Side-chain substitutions in a minibinder against FliT

The target is the flagellar protein FliT from Bacillaceae: MNVIENLDKVTTHLLALLDGPLPAEESRDAFLEEIDKALQIRDSLLQRLAPPFSETEMSLGKKVALASQQVTPKLEGFHKQLKQEWAHVQQSKKTAKAYGQAYSSPTADGMYYDKRN

The starting minibinder is: SKKNYIGLTPEQVAALENGEPPPPNPDLDALEKILEVYLPMLEERLRDLGPEDEEAIARTRALIRSTRARIAARRARQ

In silico complex, binder last:
């Protein structure tokens, strides 16, 4: 009973974290640490489960199993979002570097572009 | 109809009924992929910090070490 109740609690907590948006950079480290801790606790509890299960255990376990189906897709969504953010950061840095070179270092012809204000 | 054991996929249930260890949880693989993207972002954050940001440098280096260790630990299970 305590194993399954704890599994329900940690799975509910994990899904509440995953239902929110991926937080801003300053909160992201703590958020990912909390996700990792919850997944480790959940994996440990799953390893402690062994048949036979009572009817009460099966009922609560079915609730947890259905809820658990959402965990991987939500994590994959965060993975895609983080990849997109990283790619955008890299592109923005390349654009800023190229832009700065074009405007702060005059060419040999010196002034064929106006600065735009 | 088929009964699902608590918190388990049908594949995990079949393994337990056969006396086998359960298969790996895909949630842990998904977290590893997240950490593999996060690591280069942390490395870039470290490169962007100035020397006067001593606490931020120390924290970011600790996060890089922790993230690398988590990736390595999960790969060692394979």
């Amino acid at each position: 009973m305590n194993v399954i109740e704890n599994l329900d609690k940690v799975t509910t907590h994990l899904l509440a974290l995953l239902d929110g948006p991926l937080p801003a950079e300053e909160s992201r480290d703590a958020f990912l640490e909390e996700i990792d801790k919850a997944l480790q606790i959940r994996d440990s509890l799953l390893q402690r489960l062994a048949p036979p299960f009572s009817e009460t255990e099966m009922s609560l376990g079915k609730k947890v199993a259905l809820a658990s189906q959402q965990v991987t897709p939500k994590l994959e969504g965060f993975h895609k979002q983080l990849k997109q953010e990283w790619a955008h950061v890299q592109q923005s840095k390349k654009t800023a570097k190229a832009y700065g070179q074009a405007y702060s270092s005059p060419t040999a012809d010196g002034m064929y572009y106006d600065k735009r204000n | 109809s088929k009964k699902n054991y608590i918190g388990l996929t049908p594949e995990q249930v079949a393994a337990l009924e056969n006396g086998e260890p359960p298969p790996p949880n895909p949630d842990l693989d998904a977290l590893e992929k997240i950490l593999e993207v996060y690591l280069p972002m942390l490395e870039e954050r470290l490169r962007d910090l100035g020397p006067e940001d001593e606490e931020a440098i120390a924290r970011t280096r600790a996060l890089i070490r922790s993230t690398r260790a988590r990736i390595a630990a999960r790969r060692a299970r394979q």

All structures and effects described here are computed predictions, and none has been checked by experiment.

1. What does P24T mean for target engagement? Prediction: probably stronger engagement. Binder position 24 lies in a loop, and neither proline nor threonine keeps a lasting contact with FliT, so the contacts do not explain the gain. This mutant replaces the starting design as the reference, the best design so far, on which new substitutions are made and judged.

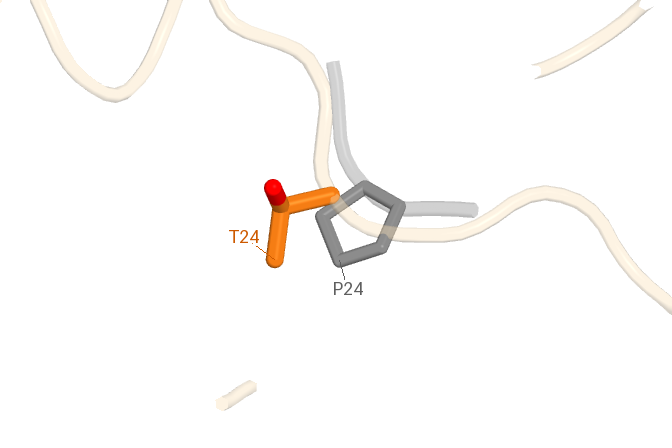
P24T is shown with the old side chain gray and the new one orange; target residues, blue in close-ups, are too distant to appear here. The close-ups each come from a single predicted structure, whose polar contacts are dashed; the description keeps to bonds found in a majority of the models.

2. How does D27V/R45P affect binding strength? Prediction: binding strength falls sharply. In the binder's second helix, Asp27 forms a salt bridge with target Arg42 and hydrogen bonds with target Thr72, while Arg45 pairs with target Glu25 and Asp29. Valine offers only nonpolar contact with target Leu39 and Val71, and proline holds nothing. The pose shifts, and binder Asp48 loses its salt bridge to target Lys93. Lost charge pairing and a proline-distorted helix are both plausible causes, but this mutant cannot separate them.

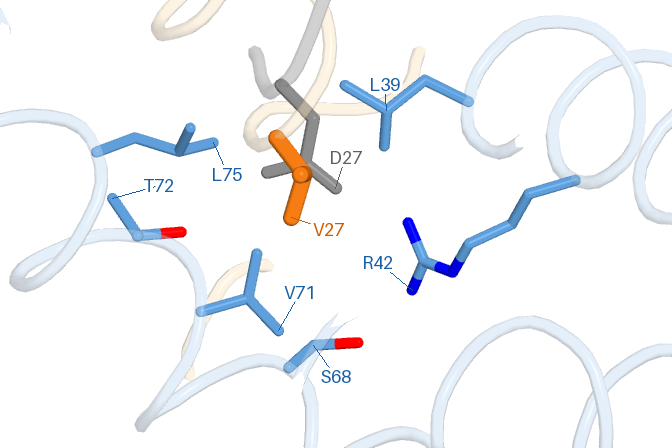
D27V is shown among target residues including Leu39, Arg42, Val71 and Thr72.

3. Would swapping the reference for the P26T/L63M mutant improve our hit? Prediction: no, it is a lateral change. In the binder's second helix, Thr26 hydrogen-bonds to target Thr72, which proline only grazes. In the third, Met63 rests against target Asp29 as leucine does. The binder shifts, and its Tyr38 and Arg45 lose their bonds to Asp29 while its Arg70 gains one, so gains and losses may cancel. Neither substitution is kept.

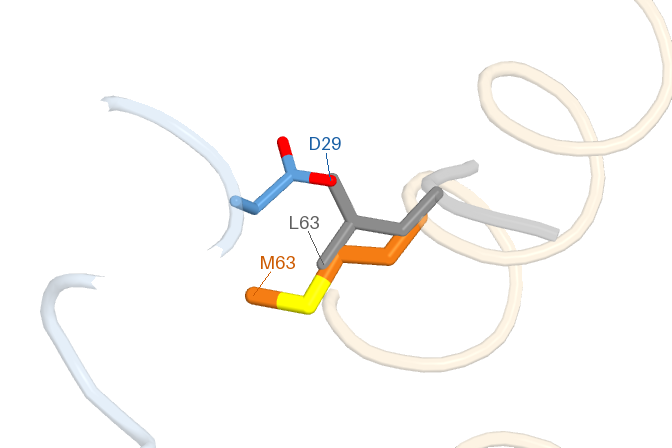
L63M is shown beside target Asp29.

4. What consequence does R45A have for target engagement? Prediction: probably weaker engagement. Alanine has neither the reach nor the charge to pair with target Glu25 and Asp29, and binder Tyr38 also loses its hydrogen bond to Asp29. Since alanine suits a helix well, the cost likely comes from leaving this acidic patch without its positive partner. Arg45 stays.

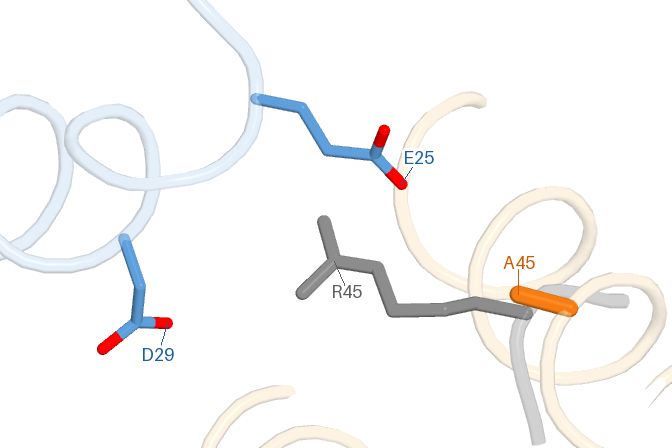
R45A is shown with target Glu25 and Asp29.

5. What is the impact of N18S/T67V on binding strength? Prediction: binding strength increases. Position 18 is in the binder's first helix and position 67 in its third, and neither holds on to FliT before or after. The pose changes, but no direct contact accounts for the gain, and neither substitution can claim it alone. Both join P24T in the reference.

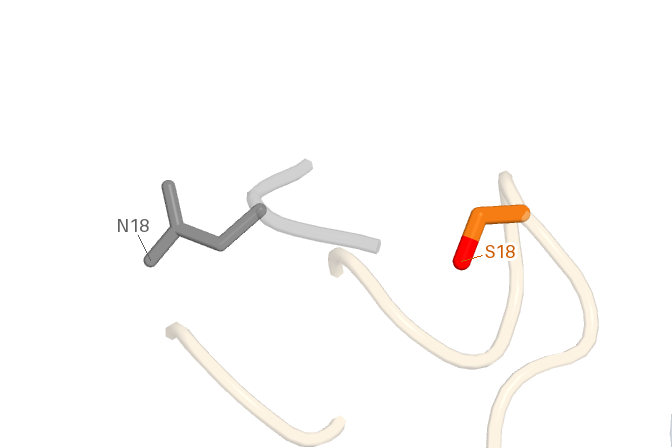
N18S is shown with the old binder laid onto the new pose and no target residue near enough to draw.

6. Would the K2P mutant make a better hit than the reference? Prediction: no, it is about level. Position 2 sits in a loop at the binder's amino terminus, where neither residue engages FliT consistently. Removing the charge and restricting the backbone seem to matter little here, and Lys2 stays.

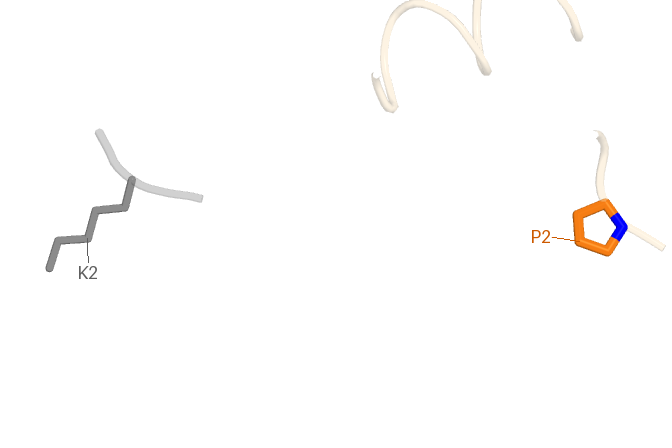
K2P is shown with the old binder overlaid on the new pose and no target residue in range.

7. What should we expect of target engagement after R45G? Prediction: probably much weaker engagement. The salt bridges to target Glu25 and Asp29 vanish and the binder moves, losing the hydrogen bond from its Tyr38 to Asp29 and the contact between its Arg70 and target Gln40. Glycine may also loosen the second helix, which would explain a heavier penalty than alanine's. The reference stands.

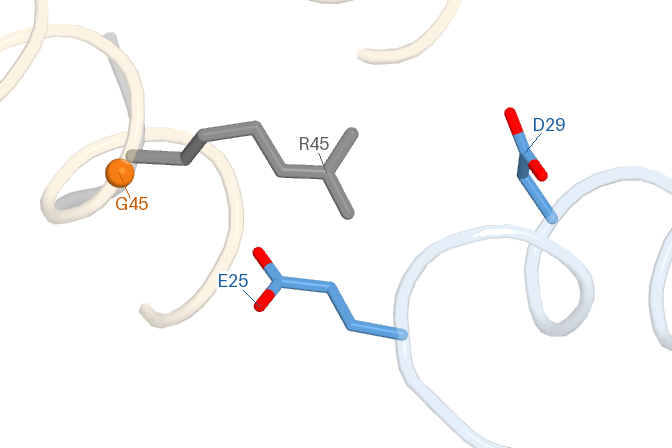
R45G is shown with target Glu25 and Asp29.

8. What does I6E/G19L do to binding strength? Prediction: binding strength is essentially unaffected. Both positions are in binder loops. Glu6 gives up the contact that isoleucine makes with target Gln69, while in a shifted pose Leu19 settles against target Leu46, Leu49, Gly61 and Ala65, where glycine has no lasting contact. The new hydrophobic contact brings no net benefit, and the pair is set aside.

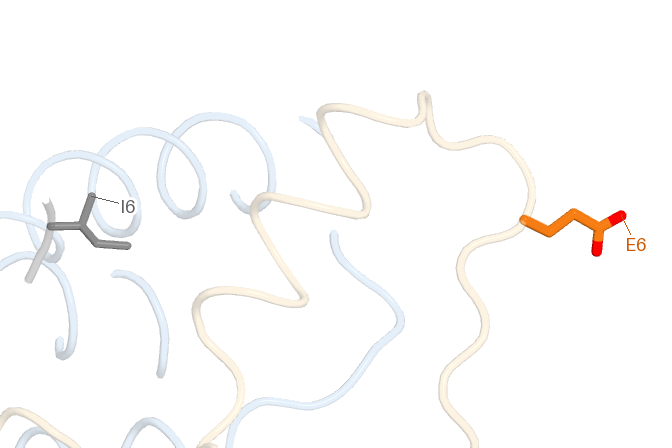
I6E is shown with the old binder laid onto the new pose and no target residue close enough to draw.

9. Would trading the reference for the K3Y mutant improve our hit? Prediction: no, it is a sideways move. Lys3, in the binder's opening loop, only brushes target Gln69. Tyrosine, in an altered pose, brushes target Pro51 and Phe53 instead. Such a glancing contact probably buries too little of the ring to help, and Lys3 remains.

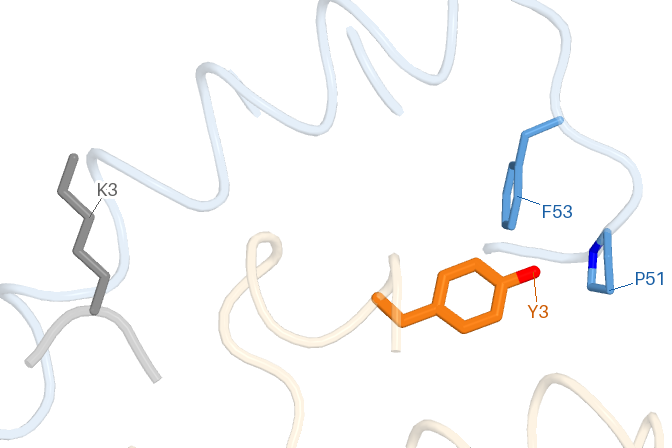
K3Y is shown near target Pro51 and Phe53, with the old binder overlaid on the new pose.

10. How does target engagement respond to I6N? Prediction: probably no change. The polar asparagine drops the contact between binder Ile6 and target Gln69 at no evident cost. As with the mutant carrying glutamate here, this suggests that the loop contact contributes little. The reference keeps Ile6.

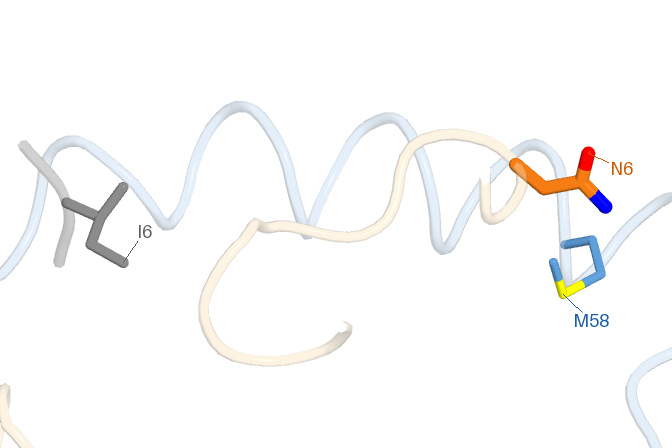
I6N is shown near target Met58, with the old binder laid onto the new pose.

11. What effect does G19L alone have on binding strength? Prediction: binding strength stays about the same. The pose shifts, but this time leucine, like glycine, finds no stable partner on FliT. The hydrophobic contact it makes alongside I6E therefore looks like an unreliable feature of this binder loop. Gly19 is retained.

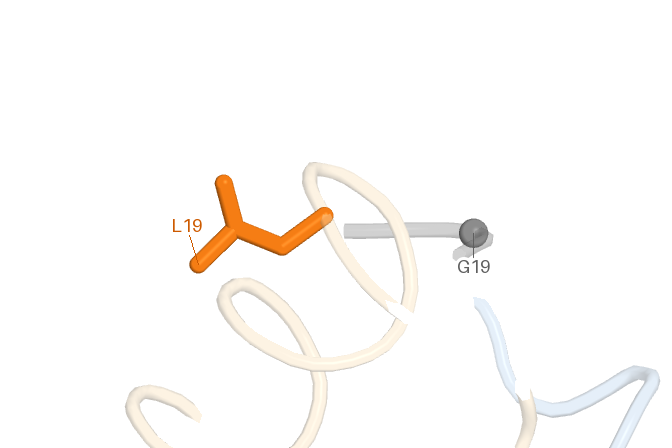
G19L is shown with the old binder overlaid on the new pose and no target residue in range.

12. Would replacing the reference with the I34Y mutant improve our hit? Prediction: no, it is a large setback. Ile34, in the binder's second helix, nestles against target Leu75 and His79. Tyrosine keeps His79 and reaches target Leu22, Leu32, Phe78 and Leu82, but leaves Leu75. The binder moves, and its Leu28, Tyr38 and Arg70 lose their packing against target Asp43, Asp29 and Gln40, respectively. The ring is probably too bulky, gaining neighbours at the expense of the wider fit. Ile34 stays.

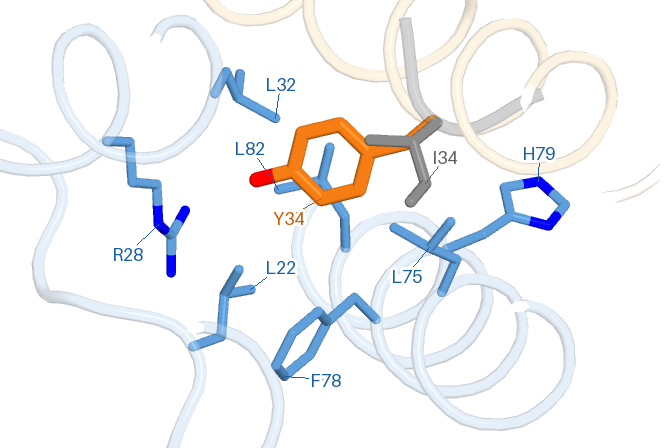
I34Y is shown among target residues including Leu32, Leu75, Phe78, His79 and Leu82.

13. What does R45Y mean for target engagement? Prediction: probably far weaker engagement. Tyrosine is large but uncharged, and replaces none of arginine's contacts with target Glu25 and Asp29. In the shifted pose, binder Tyr38 loses its hydrogen bond to Asp29. Binder Arg70 leaves target Gln40 and pairs with Asp29, and binder Ile6 meets target Phe53, without rescuing the mutant. Size is apparently no substitute for charge, and Arg45 is kept.

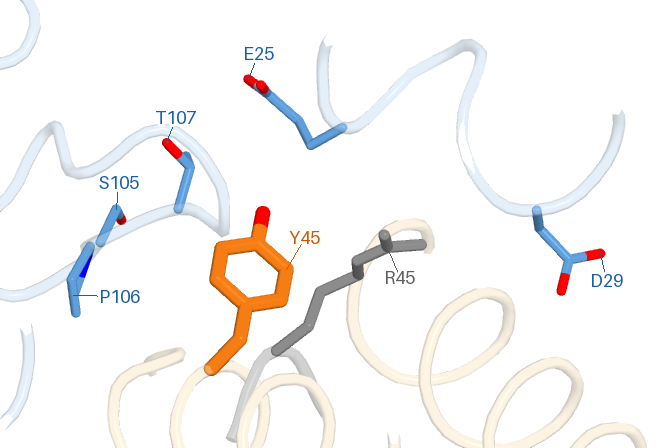
R45Y is shown with target Glu25, Asp29, Ser105, Pro106 and Thr107.

14. How does R70S affect binding strength? Prediction: binding strength is largely unchanged. Arg70, in the binder's third helix, forms a salt bridge with target Asp36 and lies against target Gln40. Serine still hydrogen-bonds to Asp36, and as the pose adjusts, binder Arg74 takes up a salt bridge to it and binder Leu63 meets target Glu33. Neighbouring residues seem to cover the loss. The reference is unchanged.

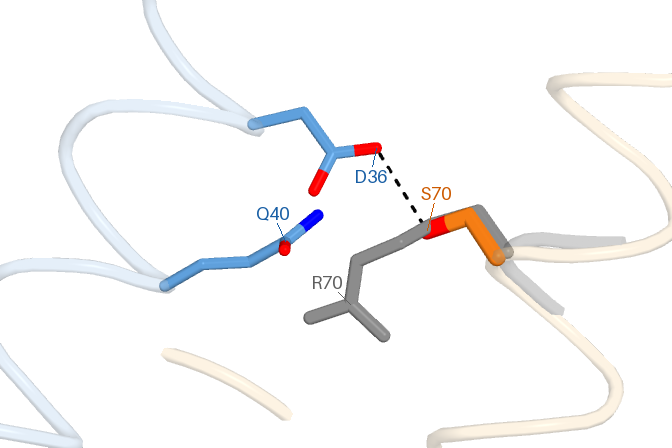
R70S is shown with target Asp36 and Gln40.

15. Would swapping the reference for the L35E mutant improve our hit? Prediction: yes, it is an improvement. Leu35, in the binder's second helix, has no lasting contact, and glutamate only skims target Leu32. The binder resettles, however, bringing its Leu31, Ile34 and Val37 against target Ile35, Phe78 and Trp86, respectively. Its Leu28 and Leu31 leave target Asp43 and Leu39, and its Tyr38 loses the hydrogen bond to target Asp29. The benefit may be indirect, through better seating of the helix's hydrophobic face. L35E enters the reference.

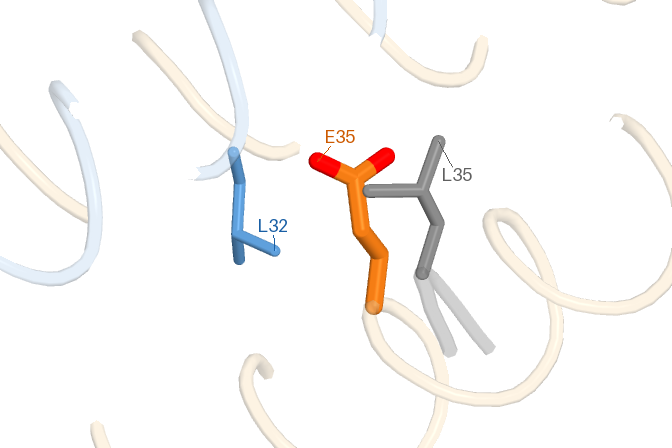
L35E is shown beside target Leu32.

16. What consequence does V37S/R70N have for target engagement? Prediction: probably much weaker engagement. Val37, in the binder's second helix, fits against target Leu82, Lys83 and Trp86, whereas serine hydrogen-bonds to target His79 in a shifted pose. In this reference, binder Arg70 pairs with target Asp29 and lies along target Leu32, Glu33 and Asp36, which asparagine hardly reaches. The tolerance of R70S points toward the lost valine, but Arg70 now has different contacts, so either substitution may contribute. Neither is kept.

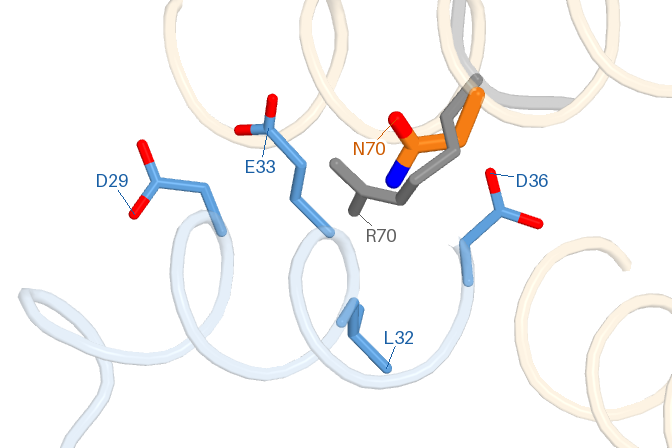
R70N is shown with target Asp29, Leu32, Glu33 and Asp36.

17. What is the impact of E35L/V67T on binding strength? Prediction: binding strength decreases. Restoring these starting residues removes only faint contacts, from binder Glu35 to target Leu32 and from binder Val67 to target Asp29. Elsewhere, binder Leu31 slips from target Ile35 back to Leu39, binder Ser66 loses its hydrogen bond to Asp29, and binder Arg70 leaves Leu32. This fits an indirect role for Glu35, although Val67's share is not isolated. The reference keeps both.

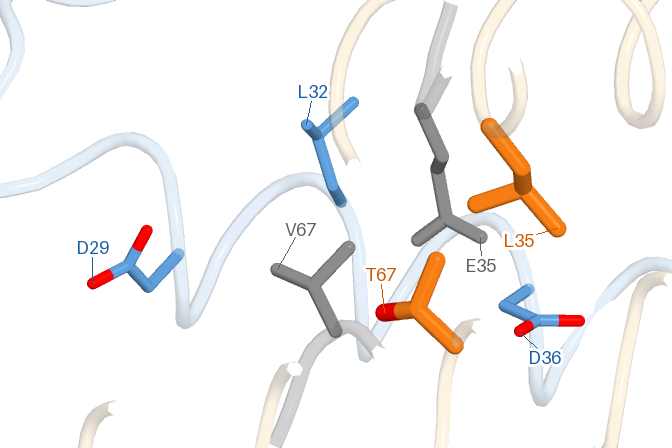
E35L/V67T is shown with target Asp29, Leu32 and Asp36.

18. Would the L31S mutant make a better hit than the reference? Prediction: no, it is a setback. Leu31, in the binder's second helix, presses against target Ile35 and Asp36, while serine merely grazes target Leu39 and Leu75. As the pose shifts, binder Leu28 regains target Asp43, but binder Asp27 and Arg70 part from target Leu39 and Leu32. A small polar residue probably leaves this largely nonpolar site underfilled, and Leu31 stays.

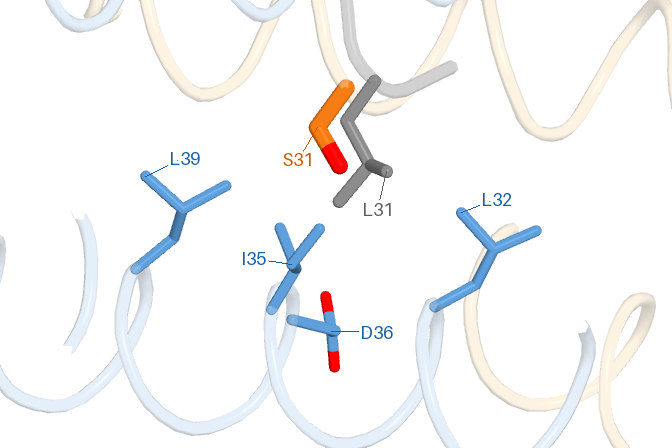
L31S is shown with target Leu32, Ile35, Asp36 and Leu39.

The best design overall is mutant 15, which carries N18S/P24T/L35E/T67V. It is predicted to be far better than the starting design, with a confidently modelled interface.

Its sequence is: SKKNYIGLTPEQVAALESGEPPPTNPDLDALEKIEEVYLPMLEERLRDLGPEDEEAIARTRALIRSVRARIAARRARQ

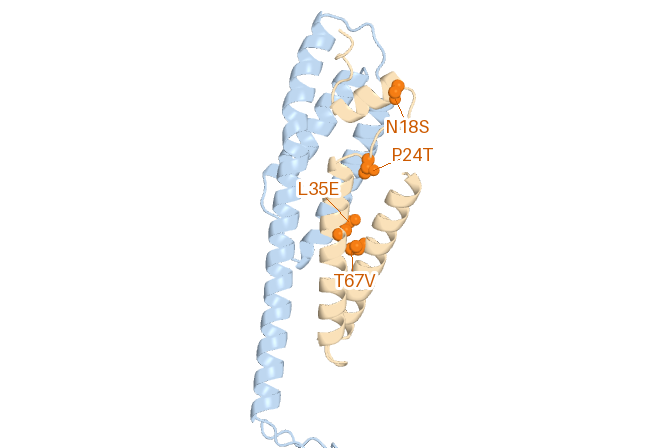
The final complex is shown with the target pale blue, the binder pale orange and the side chains that differ from the start as orange spheres.

What, then, does FliT want from a binder? The predictions favor a helix that lays well-fitted aliphatic side chains against the target's helices: binder Leu31 on target Ile35, binder Ile34 among target Leu32, Leu75, Phe78 and His79, and binder Val37 on target Leu82 and Trp86. Complementary charges flank this face. The best supported is binder Arg45, facing the acidic patch around target Glu25. Binder Asp27 pairs with target Arg42, and binder Glu44 and Asp48 with target Lys93, though none of these acids, nor Val37, is tested alone. Arginines on the binder's third helix meet target Asp29 and Asp36, with some apparent redundancy.

The predictions also favor keeping binder Thr24, Glu35 and the Ser18/Val67 pair, although these make little or no direct contact. They disfavor losing the positive charge at binder position 45, placing a bulky ring at 34 or a small polar residue at 31, and probably putting a polar residue at 37 or a helix breaker in the second helix. The substitutions tried at loop positions 2, 3, 6 and 19 bring no predicted gain, so preserving the fit of the second helix appears to matter more than adding contacts at the edges.